Minibinder variants against an Actinoplanes DUF695 protein

The target is a DUF695 domain-containing protein from Actinoplanes.

Target sequence: MTEQAVQIGLDLDGEGLPTSEQVAAVRRLERSIEAAIAADDTGELDGDEFGGGQVTLYLYGPDADRLLASVEQLVKDFPAADRWAELRYGDLDDPSALERRIQL

Starting binder sequence: EELVIEFVRNKRGIVLKIYDEEEGESIVFKLNEEDPEEVMSEFVEKLKNADKEVIEDVVEFLEIMAKTDDEYRVALEKFKELLKKL

In silico complex, binder last:
Amino acid sequence: MTEQAVQIGLDLDGEGLPTSEQVAAVRRLERSIEAAIAADDTGELDGDEFGGGQVTLYLYGPDADRLLASVEQLVKDFPAADRWAELRYGDLDDPSALERRIQL
Amino acid sequence: EELVIEFVRNKRGIVLKIYDEEEGESIVFKLNEEDPEEVMSEFVEKLKNADKEVIEDVVEFLEIMAKTDDEYRVALEKFKELLKKL
């Protein structure tokens, strides 16, 4: 089974670790993302990273384009200084897998 | 000395990364049960050189996350044990 990926990046316009309010907002976004990917059956949210004024959300599924489409509007609506997606069209250890970065 | 602190969560647990701009490398520390003594010693030494504000920010973040996540509650307890060695 080939596993593709989408990494959602959010710039919170800060330094270091997020505030309590920022954590709560990201957690709400994560719940919304989980609901959307379950409704469309596009994948799984399996990880996040906080630091450096940024958040990265790690999504996985069989089709990165469909996975991104299922959550794209939720990410665009999230109040952040900057938003982007990085897609990988193949397994993590496949050196020939195509990658894309999309500004949101 | 500028240290960048990142928390990564996934199926395997919670990992704390400390990026040291002077050395251009990350020190990765697992906040689960399986840290060997050598890793803990290296991490303690890095924390001794960190600004207290960085340490306080880490504790505050862990306390926020621990309110709703048992994995972060365990991670917070482990981090507090490490702080006793400073």

All structures and effects on binding described here are computed, not measured.

The starting binder serves as the template, the best design so far, on which each variant is built. The first swap is F61E, in the binder's second helix, where F61 rests against target L17, P18, V23 and F50. Predicted affinity decreases sharply. No reliable bound structure emerges, probably because a charged carboxylate is a poor substitute for an aromatic ring on this nonpolar patch.

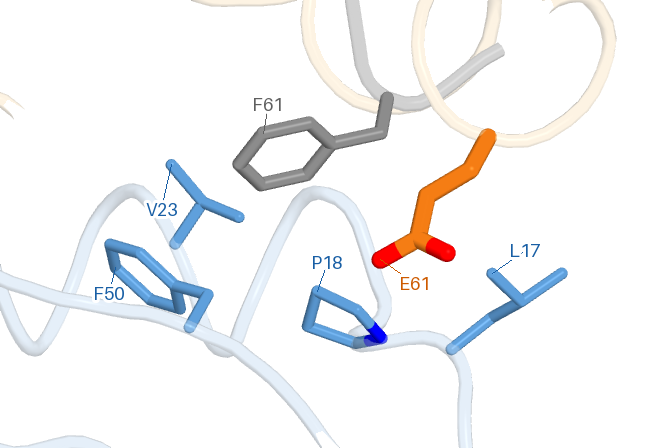
F61E beside target L17, P18, V23 and F50, with the old side chain in gray, the new one in orange and target residues in blue. Throughout, dashed lines are the polar contacts of just the one model drawn; the text counts only contacts that most of the models share.

The next variant combines F61L, I64L and Y72F. Binder F61 covers the nonpolar patch, I64 lies against target S20 and V23, and Y72, in the third helix, grazes target R27 and D48. The set is expected to reduce affinity greatly, and the binder's placement becomes uncertain. All the new residues are hydrophobic, so that property alone seems insufficient. Leucine may cover too little of the patch at 61, though its effect is not isolated.

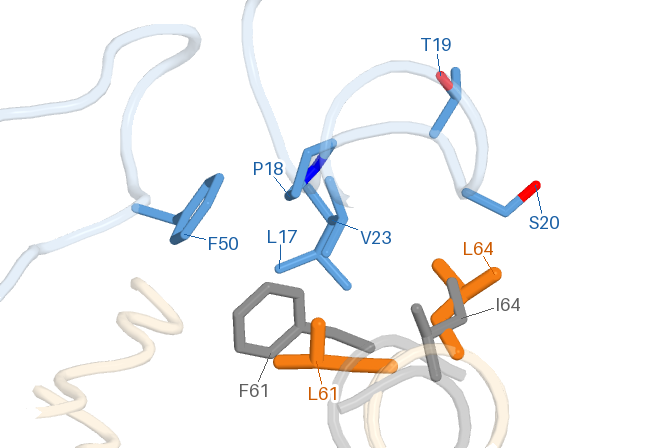
F61L and I64L with target L17, P18, T19, S20, V23 and F50.

E6T and F7L, in the binder's first strand, come with V54A in its second helix. E6 touches target G51 and sits near the like charge of E49. F7 touches target L17 and forms a backbone hydrogen bond with F50, while V54 has no lasting target contact. Predicted affinity increases substantially, and this variant becomes the template. T6 hydrogen-bonds to target E49 and lies along E49, F50 and G51, L7 keeps the contacts of F7, and A54 stays out of contact. Binder K17 also gains a salt bridge to target E49. Relief of repulsion around E49 is a plausible reason, although the credit belongs to the swaps jointly.

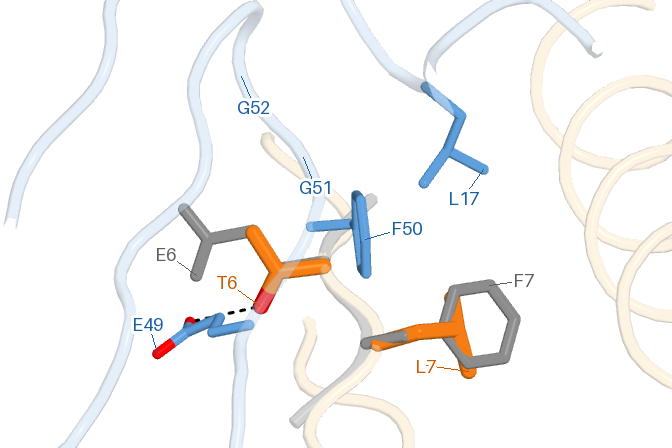
E6T and F7L with target L17, E49, F50, G51 and G52.

Another variant carries R9T, K11R and F61N. Binder R9 pairs its backbone with target D48 but lies near the positive R27, K11 reaches from a loop to form a salt bridge with target E44, and F61 sits on the nonpolar patch. A large decrease in predicted affinity follows. T9 keeps the backbone bond, and R11 bonds with target D46 instead of E44. N61 touches target L17 and hydrogen-bonds to the P18 backbone, but lets go of V23 and F50. Binder L7 also leaves target L17. New contacts from binder D57, M65 and Y72 apparently cannot make up for the missing ring.

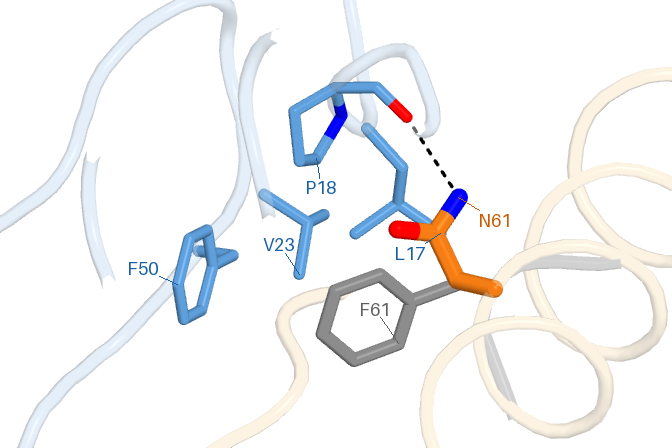
F61N with target L17, P18, V23 and F50.

L7N, R9Y and M65F alter both the first strand and the second helix. Binder L7 touches target L17, the backbones of L7 and R9 pair with target F50 and D48, and M65 leans on target V23 and R27. These swaps are expected to reduce affinity severely. With no dependable model of the complex, the cause is open. A polar group beside target L17 or crowding by the new rings could each contribute.

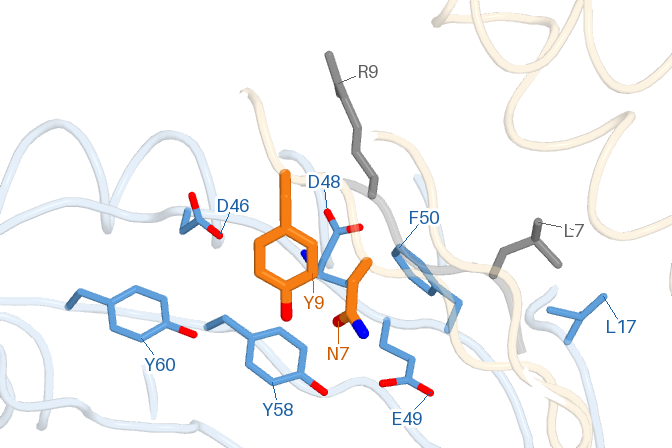
R9Y and L7N, with the variant laid onto the template's pose, near target L17, D46, D48, E49, F50, Y58 and Y60.

L7Y, K11H and M65W place rings where the binder meets target L17 and F50, E44, and V23 and R27, respectively. Predicted affinity decreases steeply, again without a credible bound arrangement. Tyrosine and tryptophan may be too bulky here, and a mostly neutral histidine is unlikely to preserve the salt bridge to target E44.

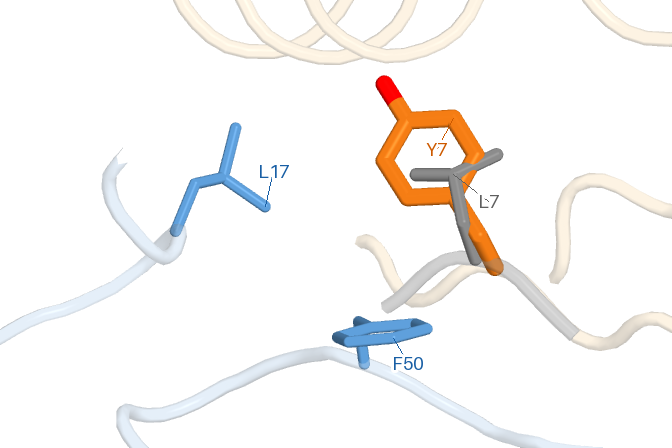
L7Y with target L17 and F50.

The swaps I5D, L7F and K11Q come next. Binder I5, in the first strand, brushes target L17, F50, G51 and G52, L7 contacts target L17 and F50, and K11 pairs with target E44. The variant is expected to reduce affinity by a wide margin. F7 keeps the contacts of L7, D5 no longer reaches target L17, and Q11 trades E44 for target D46. Binder K17 loses its salt bridge to target E49, and binder V58 leaves target L17. The new negative charge near an acidic strand and the lost salt bridges are possible causes.

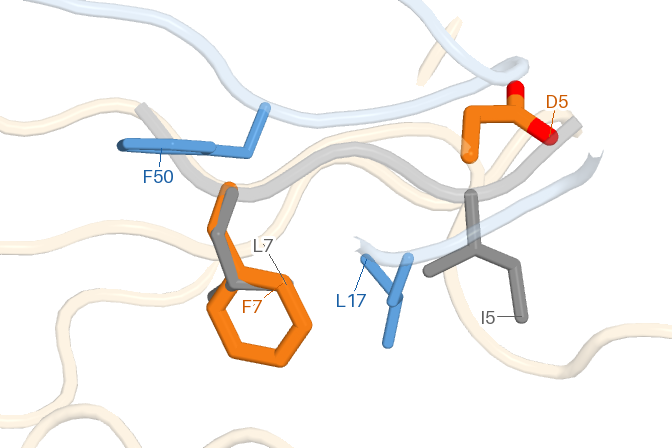
L7F and I5D with target L17 and F50.

F61K alone replaces the ring that spans target L17, P18, V23 and F50. Predicted affinity decreases drastically. Of those residues, K61 touches only L17, and a new backbone hydrogen bond between binder K11 and target D46 does not compensate. Taken with F61E, this suggests that the patch needs broad nonpolar cover and suits neither charge.

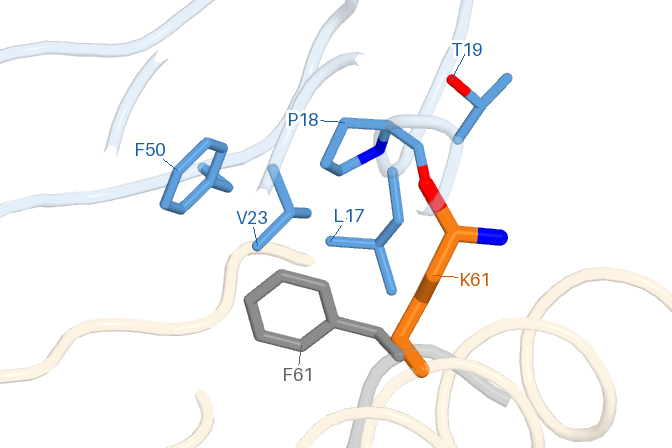
F61K with target L17, P18, T19, V23 and F50.

R9K, K11M and I64V change the binder residues that meet target D48, E44, and S20 and V23, respectively. Together they are expected to reduce affinity. K9 keeps the backbone bond and is no longer close to target R27, and V64 keeps the contacts of I64. M11 rests on target D46 but cannot form a salt bridge with E44. That is the most visible loss, though it may not be the whole cause.

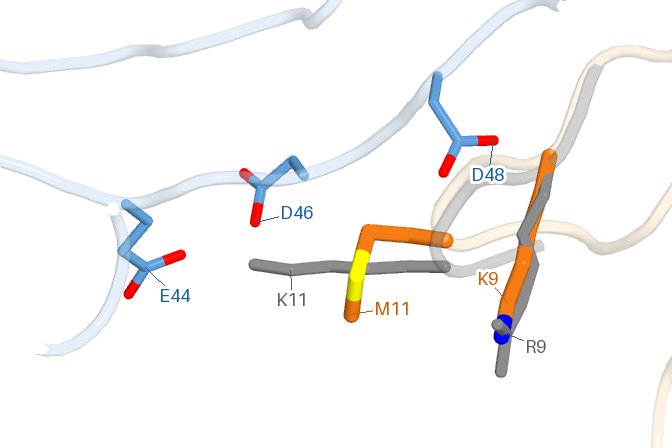
R9K and K11M with target E44, D46 and D48.

R9M and I64V are then joined by Y72R. In the template, R9 bonds to the backbone of target D48, I64 touches target S20 and V23, and Y72 only skims D48. Predicted affinity decreases. M9 keeps the backbone bond and adds contact with target F50, V64 holds its place, and R72 makes no lasting contact. Binder R12, M65 and T68 gain contacts, but binder L7 and V58 leave target L17, and F61 leaves target V23. Looser packing on the nonpolar patch may outweigh the gains.

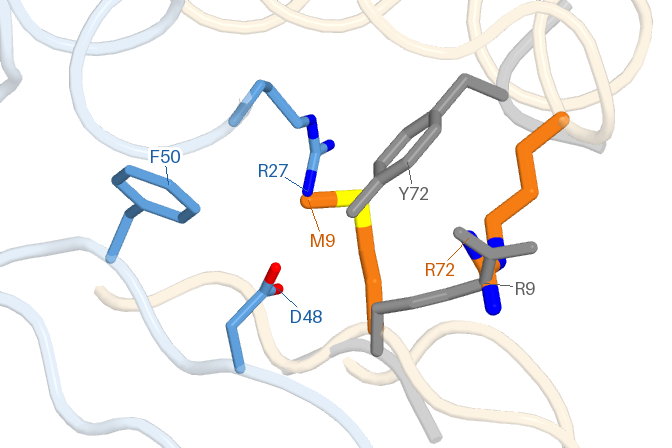
R9M and Y72R with target R27, D48 and F50.

The following variant has V8H, F61W and I64T. Binder V8, in the first strand, lies against target E49, F61 covers the patch, and I64 adjoins it at target S20 and V23. Predicted affinity is essentially unchanged, so the template stays. H8 touches target E49 and Y58. W61 covers the same residues as F61 and adds a hydrogen bond to the target's P18 backbone, while T64 only grazes S20. Binder K11 and Y19 gain hydrogen bonds, and M65 leaves target R27. A larger aromatic ring appears acceptable at 61, although gains and losses may be cancelling.

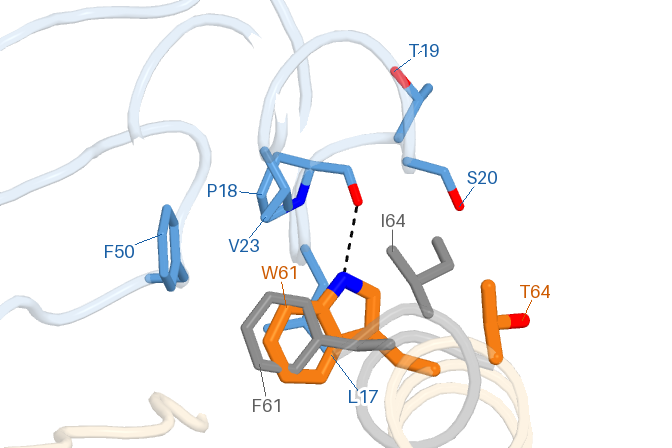
F61W and I64T with target L17, P18, T19, S20, V23 and F50.

M65Q is a single swap in the second helix, where the methionine rests on target V23 and R27. It is expected to enhance affinity and is carried into the template. Q65 gives up that packing and hydrogen-bonds to target R27. Glutamine has about the reach of methionine, and its amide oxygen can accept a hydrogen bond from arginine, which likely suits this polar border of the patch.

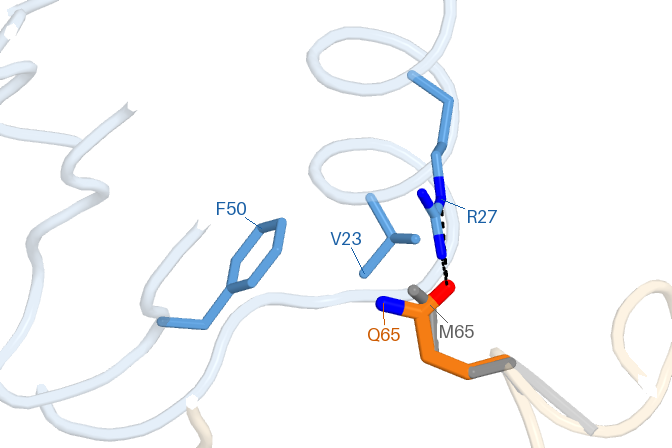
M65Q with target V23, R27 and F50.

V4I lengthens a side chain early in the binder's first strand that only just reaches target G52. Predicted affinity holds steady, and the swap is not kept. I4 makes the same marginal contact, so the extra carbon seems to find nothing to rest against.

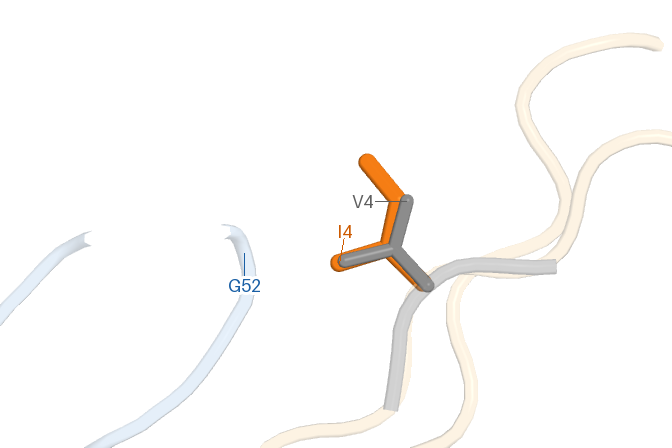
V4I with target G52.

V8I is tried with V28K, in the third strand, and D69S, in a loop. Binder V8 touches target E49, and V28 has no stable target contact. D69, which forms a salt bridge with target R27 in the starting design, only brushes it in this template. Predicted affinity increases, making this variant the new template. I8 still lies on target E49, and neither K28 nor S69 holds a target contact. The contacts do not explain the gain, though a more positive binder may suit this acidic target.

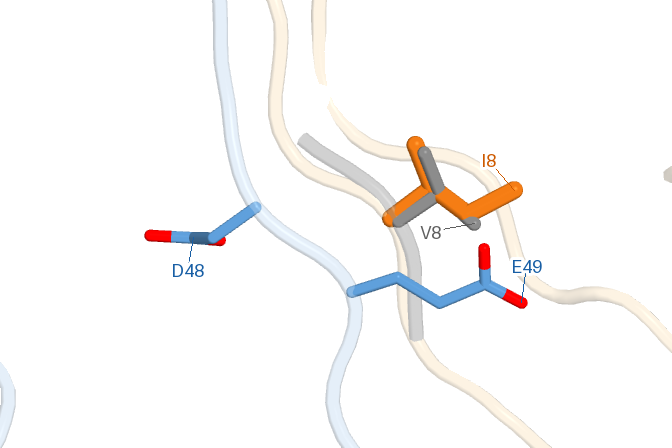
V8I with target D48 and E49.

L7V shortens the side chain that touches target L17, at a position whose backbone pairs with target F50. It is expected to leave affinity about the same, and L7 is retained. V7 keeps the backbone bond but loses L17. That side-chain contact seems dispensable, or valine's preference for strands may offset its loss.

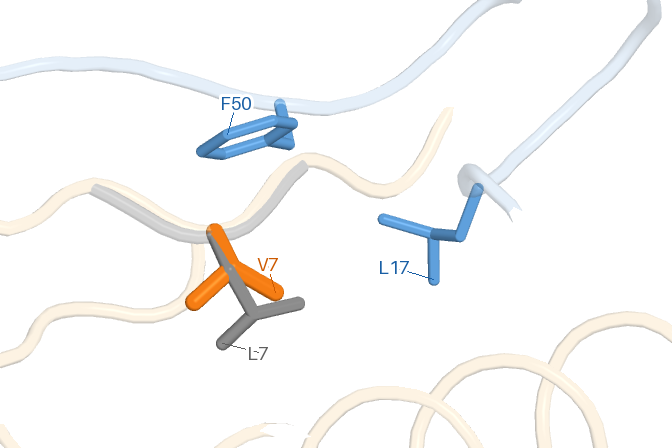
L7V with target L17 and F50.

L7R puts a long, charged side chain at the same site by target L17 and F50. Predicted affinity decreases heavily. The binder shifts, and R7 forms salt bridges with target E30 and D48. The backbones of binder I5, R7 and R9 now pair with target F50, D48 and D46, so the strand has slipped by two residues. Binder T6 loses target F50 and G51, and I8 loses target E49. Arginine probably favors the acidic site at the cost of the better strand alignment.

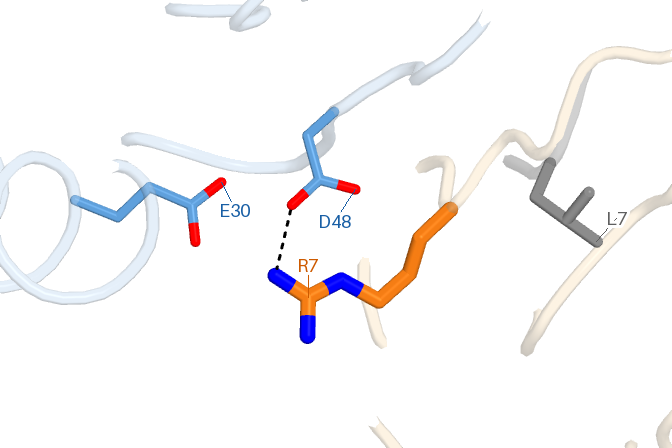
L7R, with the old binder laid onto the new pose, near target E30 and D48.

L7P comes with I8V and Q65H. Binder L7 contacts target L17 and the F50 backbone, I8 touches target E49, and Q65 hydrogen-bonds to target R27. This combination is expected to reduce affinity considerably, and no trustworthy complex results. Proline is the likeliest cause, since it lacks a backbone NH and distorts strands, but the other swaps may contribute.

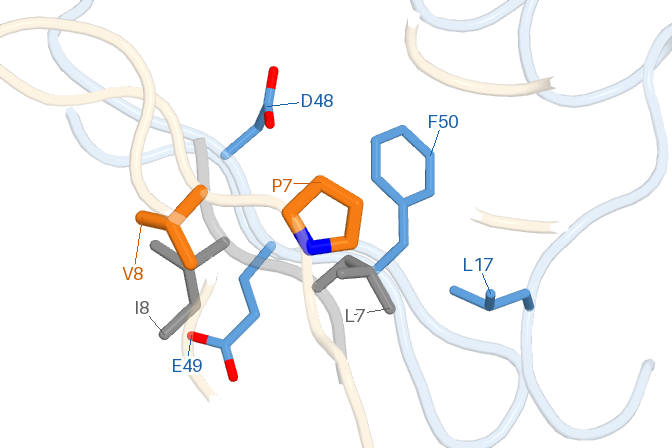
L7P and I8V with target L17, D48, E49 and F50.

I8K, R9H and I64L are made together. Binder I8 touches target E49, and I64 touches target S20 and V23. In this template R9 forms salt bridges with target E30 and D48 as well as its backbone bond to D48. Predicted affinity barely moves, and the template stands. K8 lies against target E49 and Y58, H9 keeps only the backbone bond, and L64 matches the contacts of I64. Binder K11 gains contact with target D46, which may help offset the lost salt bridges. Since leucine is tolerated at 64 here, F61L becomes the stronger suspect in the earlier variant containing both.

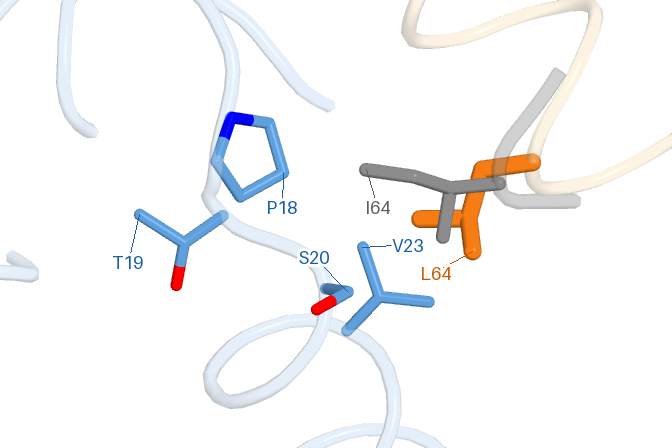
I64L with target P18, T19, S20 and V23.

The best design overall carries E6T, F7L, V8I, V28K, V54A, M65Q and D69S. Its predicted affinity is far above that of the starting binder, and its interface is modelled with confidence.

Final binder sequence: EELVITLIRNKRGIVLKIYDEEEGESIKFKLNEEDPEEVMSEFVEKLKNADKEAIEDVVEFLEIQAKTSDEYRVALEKFKELLKKL

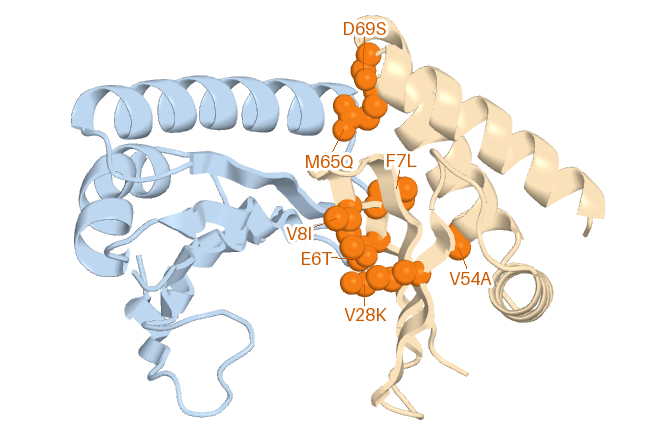
The final complex, with the target in pale blue, the binder in pale orange and side chains that differ from the start as orange spheres.

The predictions favor a binder that pairs a strand with the target's acidic strand and covers the neighboring nonpolar patch with a helix. The backbones of binder positions 7 and 9 should stay paired with target F50 and D48. Position 7 does best with leucine or valine, while arginine displaces the strand and proline is a likely hazard. A small polar residue such as threonine suits position 6, and binder lysines at 11 and 17 complement target E44 and E49. Positions 8 and 9 appear more flexible, with isoleucine and arginine in the best design. Acidic residues facing this target strand are best avoided.

On the helix, the predictions favor an aromatic ring at 61, phenylalanine or possibly tryptophan, over target L17, P18, V23 and F50. Every variant with a charged or smaller residue there has much lower predicted affinity. Isoleucine or leucine fits at 64, beside target S20 and V23, and binder V58 adds cover on target L17. Position 65 favors glutamine as a hydrogen-bond partner for target R27, whereas rings there appear only in variants predicted to bind far more weakly.